# Side-chain swaps in a minibinder against bacterial Cu-Zn superoxide dismutase

Target, a bacterial Cu-Zn superoxide dismutase: MQSSASTKAVAVLHATRGNSASGVVWFESIQGGTRVIAHISGLSPGKHGFHIHEYGDCTADDATSAGGHFNPTNMPHSMPSSDKRHVGDLGNVEADAQGNAHLDYVDPMLSFTGSLSIIGRGVIVHEKEDDLKTQPTGDAGGRLACGVIGVAK

Starting minibinder, 86 residues: DEFLDANGEVKPRFVTYLAYSALDFFGDLKKRGELSGEETAAFDAFYREVMADPGGVVDDPKVRAYIRAAAQDPEFRAYVLKKARQ

Structure prediction before any mutation:
Amino acid sequence: MQSSASTKAVAVLHATRGNSASGVVWFESIQGGTRVIAHISGLSPGKHGFHIHEYGDCTADDATSAGGHFNPTNMPHSMPSSDKRHVGDLGNVEADAQGNAHLDYVDPMLSFTGSLSIIGRGVIVHEKEDDLKTQPTGDAGGRLACGVIGVAK
Amino acid sequence: DEFLDANGEVKPRFVTYLAYSALDFFGDLKKRGELSGEETAAFDAFYREVMADPGGVVDDPKVRAYIRAAAQDPEFRAYVLKKARQ
Repeated sequence: MQSSASTKAVAVLHATRGNSASGVVWFESIQGGTRVIAHISGLSPGKHGFHIHEYGDCTADDATSAGGHFNPTNMPHSMPSSDKRHVGDLGNVEADAQGNAHLDYVDPMLSFTGSLSIIGRGVIVHEKEDDLKTQPTGDAGGRLACGVIGVAK
Repeated sequence: DEFLDANGEVKPRFVTYLAYSALDFFGDLKKRGELSGEETAAFDAFYREVMADPGGVVDDPKVRAYIRAAAQDPEFRAYVLKKARQ
């Protein structure tokens, strides 16, 4: 049933053990890249690392089952604007004083097809700010919520 | 072993992960003056190889040799396992 022409995907984020973050992340394939729309609540105010992880496997209580950042191109960890980054390097979301974050941008590196496909991968929001340089994780800390990227209607 | 195969070689899917981790870990030790002269020379050669072609580290035998040795270092392994939980 899945088609290479699918244009929407979604990940529903559920909190890891002992944490309260939750949300939804939409991906839409458009001309020029993939639009990423995130709505996340239950975060401490400030920046939180936000990444696609290799495995869509949220079964571990701390989401370590999702593995590391999705990195099919074998690049270092970096900021999203870099052409030398993990495919999964989406930088940070920023939570307001009420603990709500949202993000809406177009990422030129994300794809729904081929070796770079994000379908079936994990999405994780992290405890701390991603410093956008420290290898291999940006020192973003623990995993607050995890979801699996599925095809959306 | 999570990173090494039965022959003690770094599993291909972890080469990039360990290479960039080693850059930061051993680079920090060098900055703190905690590498011997031989260790500094080995790190500098490794650093040069990685910086010459970051995307090609997977296939670079000099990079693979360095990280194979690094993967035996208990402090480096602890660093990597800690990062893997992030």

The site consists mostly of target loops. Binder helix 1 lays T16 against target N74, Y17 against P136, and Y20 against P76 and Q135. Binder D24 and Y79 hydrogen bond to the backbone of target Q135. On binder helix 4, K83 and R85 form salt bridges with target D139 and D62, respectively, and the terminal Q86 sits along the target loop from T137 to R143.

All structures and binding outcomes here are computational estimates, and none has been measured. Each mutant is made from, and compared with, the best design so far, called the parent sequence. Swaps always refer to the binder.

## 1. D24S, K83Y and Q86T

Per the model, these swaps probably lower affinity sharply. In the parent sequence, D24 bonds to target Q135, K83 pairs with target D139, and Q86 bonds to target T137, A140 and R143. Tyrosine lacks lysine's charge and threonine lacks glutamine's reach, so either could be costly. The mutant cannot be placed reliably on the target, leaving its contacts unknown.

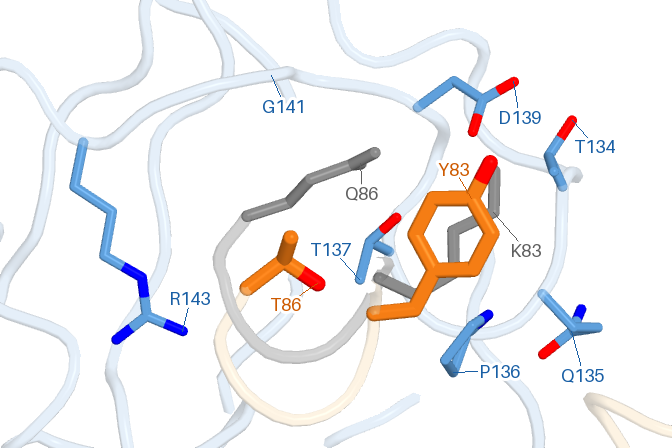
Q86T and K83Y laid onto the parent's pose, with old side chains gray, new ones orange, and target residues including T137, D139 and R143 blue. Throughout, dashed lines are the polar contacts of just the one model drawn; the discussion ignores those that don't recur across predictions.

## 2. R13P, Y17L and A84Y

If these swaps are applied, binding is predicted to go down. Proline removes the hydrogen bond from binder R13 to target Y55 and may disturb helix 1. Binder L17 still rests on target P136, and Y84 keeps the backbone bond to target R143. Elsewhere, binder R85 loses its salt bridge to target D62. The lost polar contacts could explain the decline, but no single swap can be blamed.

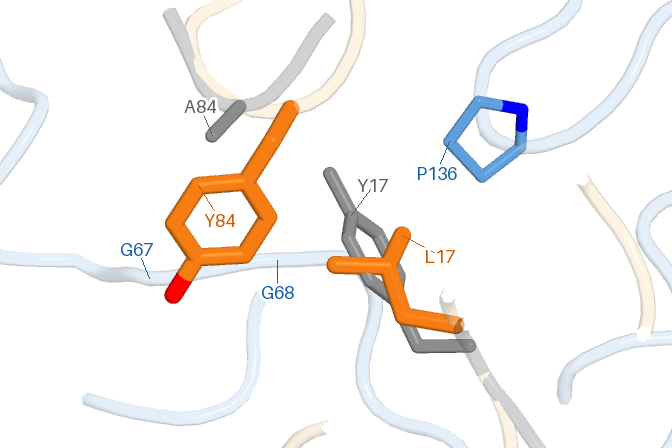
A84Y and Y17L, shown with target G67, G68 and P136.

## 3. D24S and I67L

Scoring places this mutant above the parent sequence in predicted binding, and both swaps are carried forward. Serine preserves aspartate's contact and backbone hydrogen bond with target Q135, while position 67, in helix 3, has no lasting target contact before or after. Binder Y20 gains contact with target M75, and Q86 lets go of target D139 and A140. These mixed changes do not clearly explain the gain.

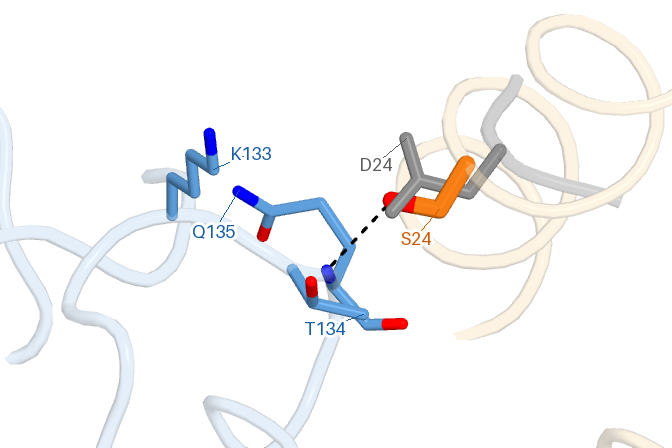
D24S beside target K133, T134 and Q135.

## 4. S24T and A84I

The model suggests that this pair greatly lowers affinity. Binder I84 keeps the bond to target R143, which uses the binder's backbone. T24, however, loses serine's hydrogen bond and only grazes target Q135. Threonine's extra methyl group may fit poorly this close to the target backbone, though the isoleucine could also contribute.

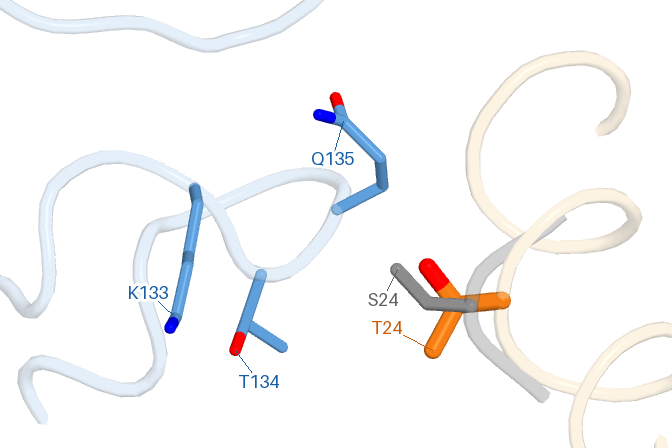
S24T beside target K133, T134 and Q135.

## 5. G55T, V58Y and R85W

With these swaps, binding is expected to fall steeply, and no dependable bound arrangement emerges. In the parent sequence, loop residue G55 brushes target T73 to M75, and V58 brushes target N74, so larger side chains might crowd that edge. Tryptophan also cannot replace the salt bridge from binder R85 to target D62.

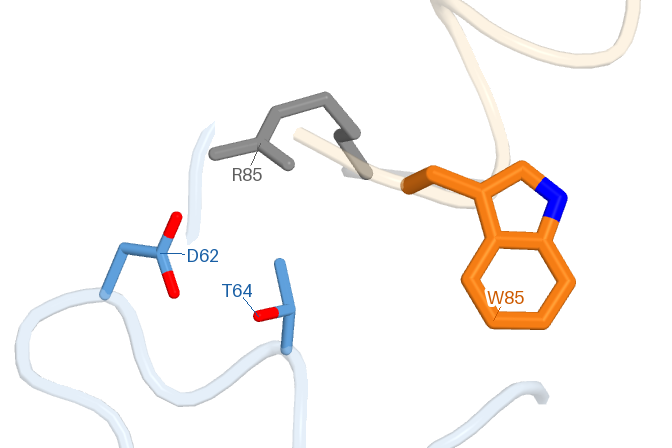
R85W laid onto the parent's pose, with target D62 and T64.

## 6. Y20N and G55N

This mutant scores far below the parent sequence in predicted binding, and its position on the target is uncertain. Binder Y20 normally spreads its ring across target M75, P76 and Q135, a surface that small, polar asparagine is unlikely to cover. Replacing the flexible G55 may also strain the binder loop.

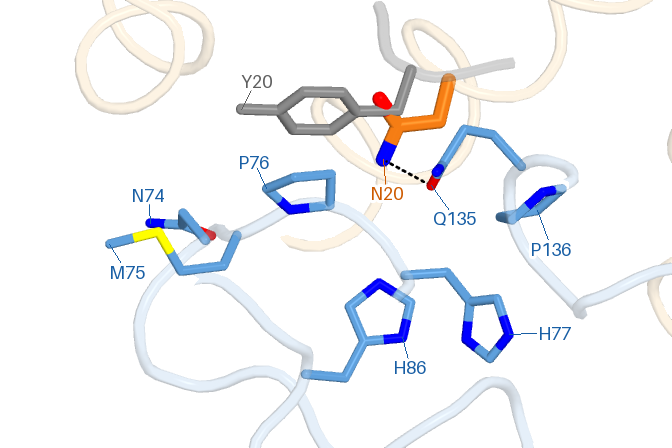
Y20N among target residues including M75, P76 and Q135.

## 7. R85A

Per the model, R85A probably lowers affinity. Arginine pairs with target D62 and lies against target T64, whereas alanine only skims target T64 and R143. This lone swap ties the loss to the arginine side chain, probably through both its positive charge and its length.

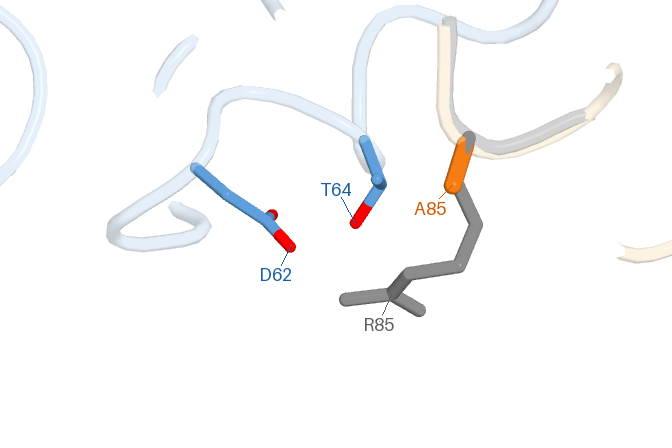
R85A with target D62 and T64.

## 8. S21Y, V58L and Q86L

If these swaps are made, predicted binding drops a long way, with no trustworthy placement of the binder. Binder S21 lies at the fringe of target Q135 and P136, where tyrosine may not fit. Leucine at 86 has no polar side chain to offer target T137. V58L changes only a faint contact with target N74, but its share cannot be separated.

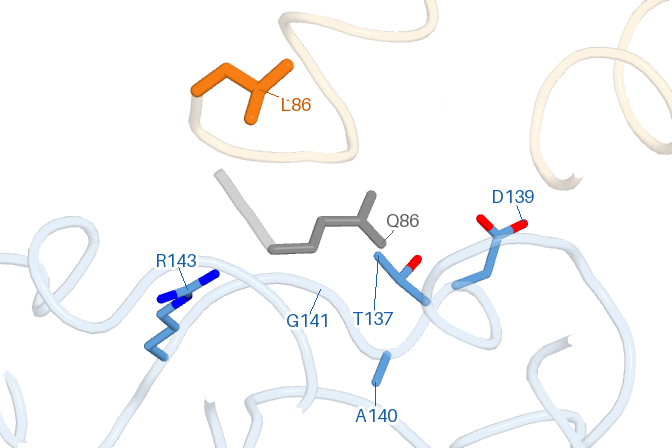
Q86L laid onto the parent's pose, near target T137, G141 and R143.

## 9. R85S

Scoring puts R85S below the parent sequence in predicted binding. Like alanine, serine gives up the salt bridge to target D62 and hardly reaches target T64 and R143. A short, neutral hydroxyl is apparently no substitute for a long, charged side chain.

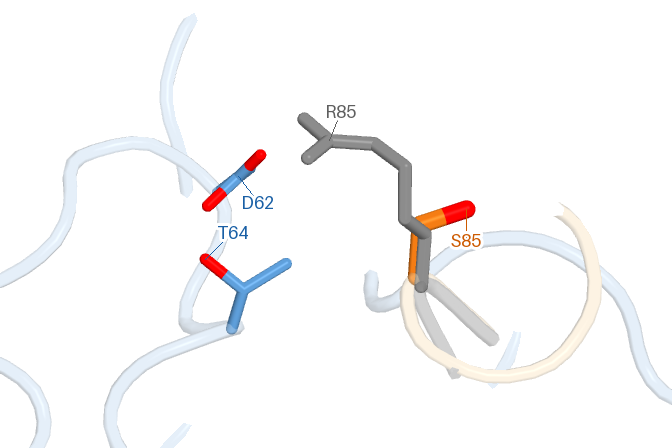
R85S with target D62 and T64.

## 10. Y20F and V58P

According to the model, this pair probably leaves affinity about the same, so the parent sequence stays. Phenylalanine covers target M75, P76 and Q135 as tyrosine does, and proline sits more firmly against target N74 than valine. The ring at binder position 20 seems to matter more than its hydroxyl, unless the two swaps offset each other.

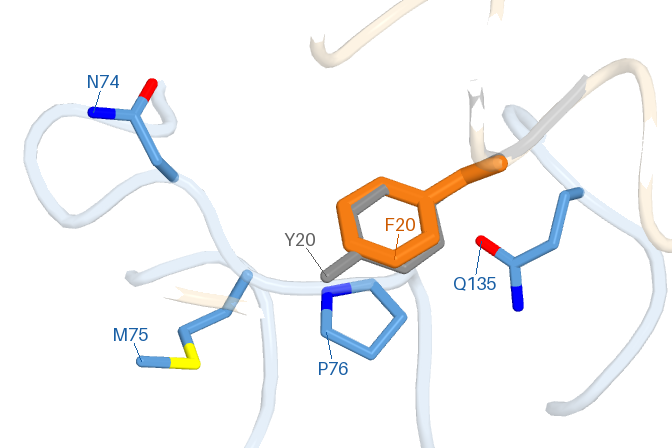
Y20F with target N74, M75, P76 and Q135.

## 11. S21V and R85T

Applying these swaps is predicted to weaken binding severely, and the mutant's contacts cannot be assigned. Threonine removes the charge that binder R85 presents to target D62. The drop is larger than with alanine or serine there, which hints that branched V21 crowds target Q135 and P136, although threonine may carry its own cost in helix 4.

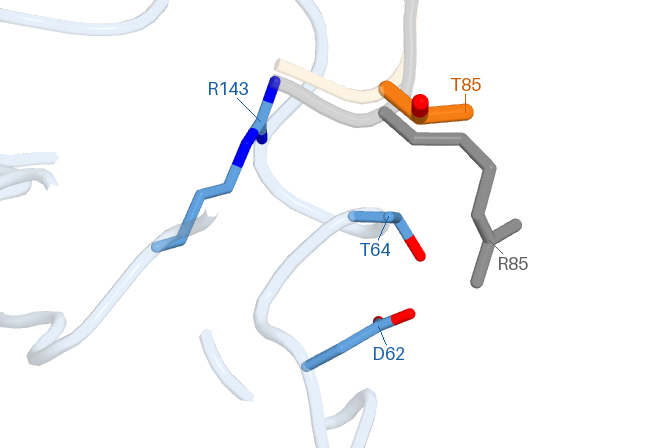
R85T with target D62, T64 and R143.

## 12. Y20F and S24T

In computed binding, this pair ranks far below the parent sequence. Binder F20 retains the ring contacts with target M75, P76 and Q135. T24 keeps the hydrogen bond to target Q135 this time, but no longer nestles against that residue. Since Y20F is tolerated in mutant 10 and S24T also appears in mutant 4, threonine is the likelier cause, perhaps through poorer packing.

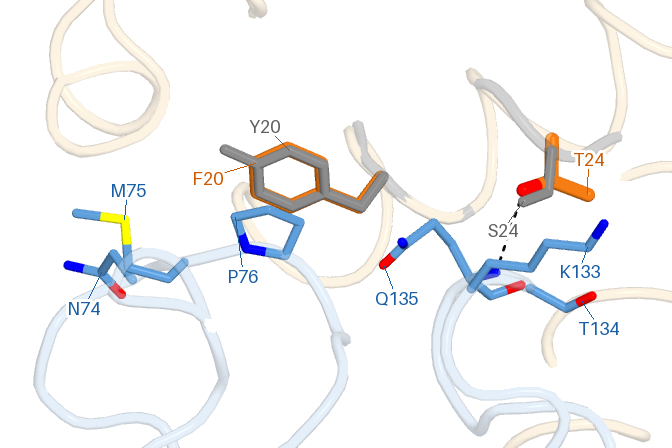
Y20F and S24T with target residues including M75, P76 and Q135.

## 13. T16S

Per the model, T16S probably boosts affinity, and it joins the parent sequence. Threonine and serine both touch target N74 and hydrogen bond to it, so the contacts do not explain the gain. Shedding the methyl group may let helix 1 settle more comfortably against this target loop.

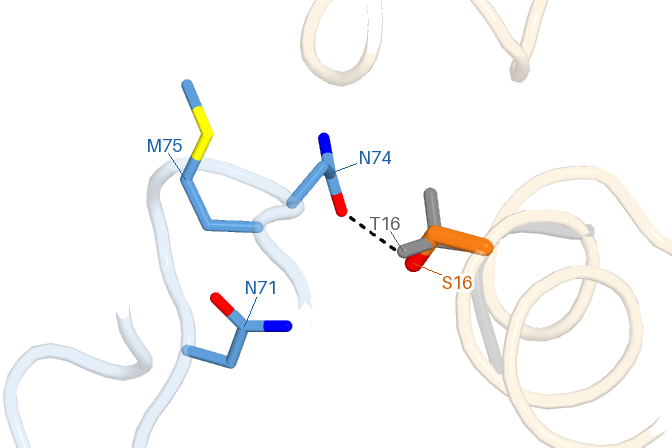
T16S beside target N71, N74 and M75.

## 14. S24A and R85L

If both swaps are applied, binding is expected to go down sharply, and the model finds no convincing way to seat the binder. Alanine removes the hydroxyl facing the backbone of target Q135, and leucine cannot pair with target D62. Losing polar anchors on both helix 1 and helix 4 may explain the size of the drop.

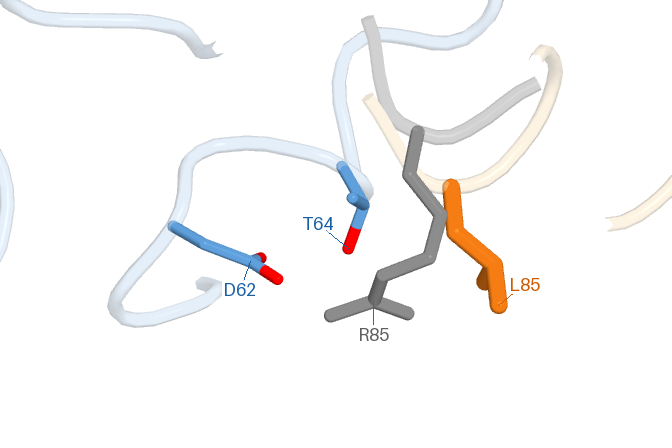
R85L laid onto the parent's pose, with target D62 and T64.

## 15. Y17L, Y20H and Q86K

Scoring places this mutant below the parent sequence in predicted binding. Binder L17 still meets target P136, and H20 keeps the ring contacts while its hydrogen bond moves from the backbone of target N74 to that of M75. Binder K86 loses target T137 but adds a backbone bond to target H126, and binder P54 gains contact with target P76.

Elsewhere, binder R13, S16 and R85 lose their polar links to target Y55, N74 and D62, respectively, which suggests a shift across the interface. Mutant 2 also carries Y17L and loses the same salt bridge, though neither mutant isolates that swap.

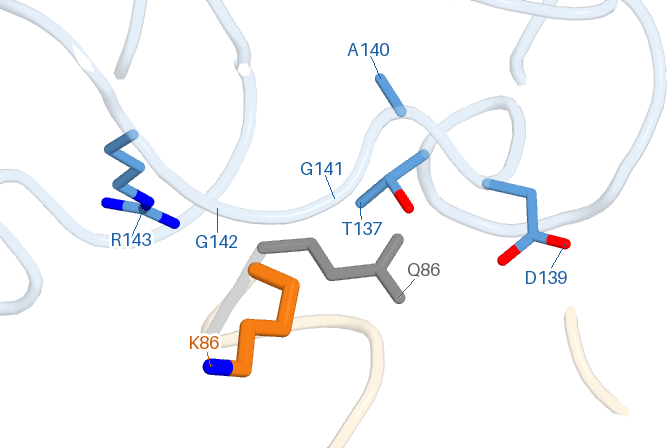
Q86K with target residues including T137, G141 and R143.

## 16. R13G, Y20L and S24N

The model points to much lower affinity for these swaps and leaves the bound geometry unresolved. In the parent sequence, R13 pairs with target E54 and bonds to target Y55, and glycine can do neither. Leucine removes the flat ring over target M75 and P76, while asparagine changes the polar group facing target Q135. All three swaps lie in helix 1, and any could contribute.

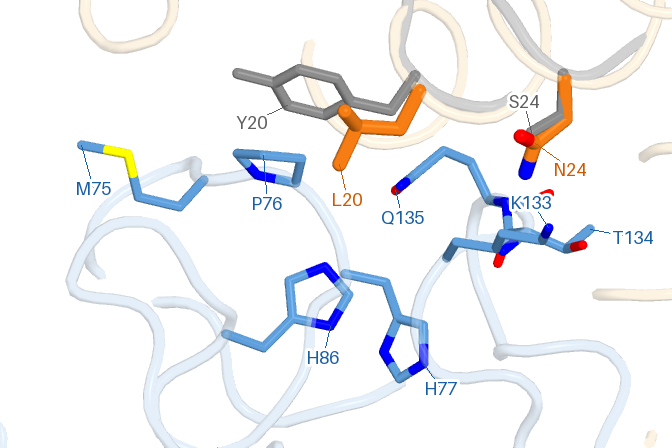
Y20L and S24N laid onto the parent's pose, near target M75, P76 and Q135.

## 17. S24D, M51Q and A84M

With these swaps, binding is predicted to go up, and all three are kept. Aspartate returns to position 24 and engages target Q135 as serine does. Position 51, in helix 2, remains without a stable target contact, and M84 keeps the backbone bond to target R143. Binder Q86 regains its hydrogen bond to the backbone of target A140, which may help. Both here and in mutant 3, position 24 changes alongside other swaps, so neither aspartate nor serine can be called the better choice.

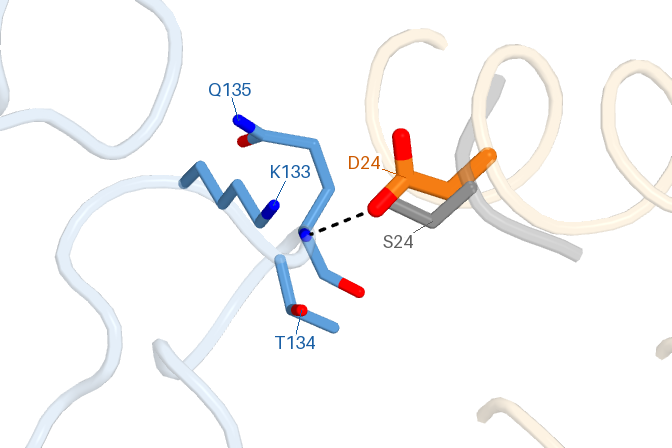
S24D beside target K133, T134 and Q135.

## The final design and what the target wants

Mutant 17 is the best design overall: DEFLDANGEVKPRFVSYLAYSALDFFGDLKKRGELSGEETAAFDAFYREVQADPGGVVDDPKVRAYLRAAAQDPEFRAYVLKKMRQ

It differs from the start by T16S, M51Q, I67L and A84M, and its predicted binding is far better, with a confidently modelled interface.

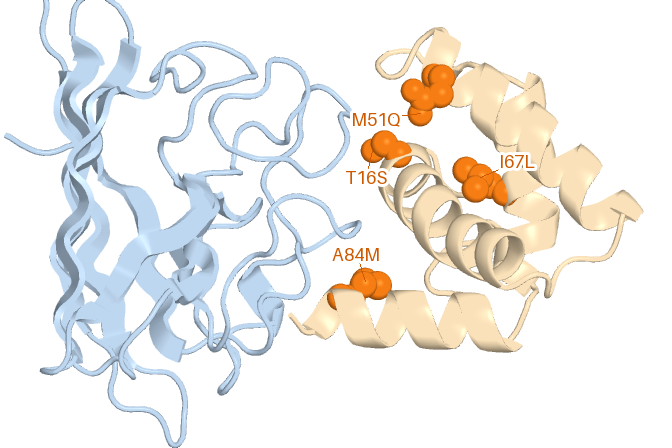
The whole final complex, with the target pale blue, the binder pale orange, and side chains that differ from the start as orange spheres.

On binder helix 1, the predictions favor serine over threonine at 16, against target N74, and a tyrosine or probably phenylalanine ring at 20, across target M75, P76 and Q135. They favor aspartate or serine at 24, which joins binder Y79 in bonding to the backbone of target Q135. The best designs also keep Y17 on target P136 and a small serine at 21.

At the binder's C-terminus, the clearest preference is for arginine at 85, paired with target D62. The predictions also support keeping K83 opposite target D139 and Q86 beside target T137, although these change only in combined swaps. Position 84 bonds to target R143 through its backbone with every side chain tried.

The predictions argue against short, neutral residues at 85 and, less directly, threonine at 24. With less certainty, they also disfavor losing the ring at 20, adding bulk at 21 or 55, and replacing the terminal glutamine.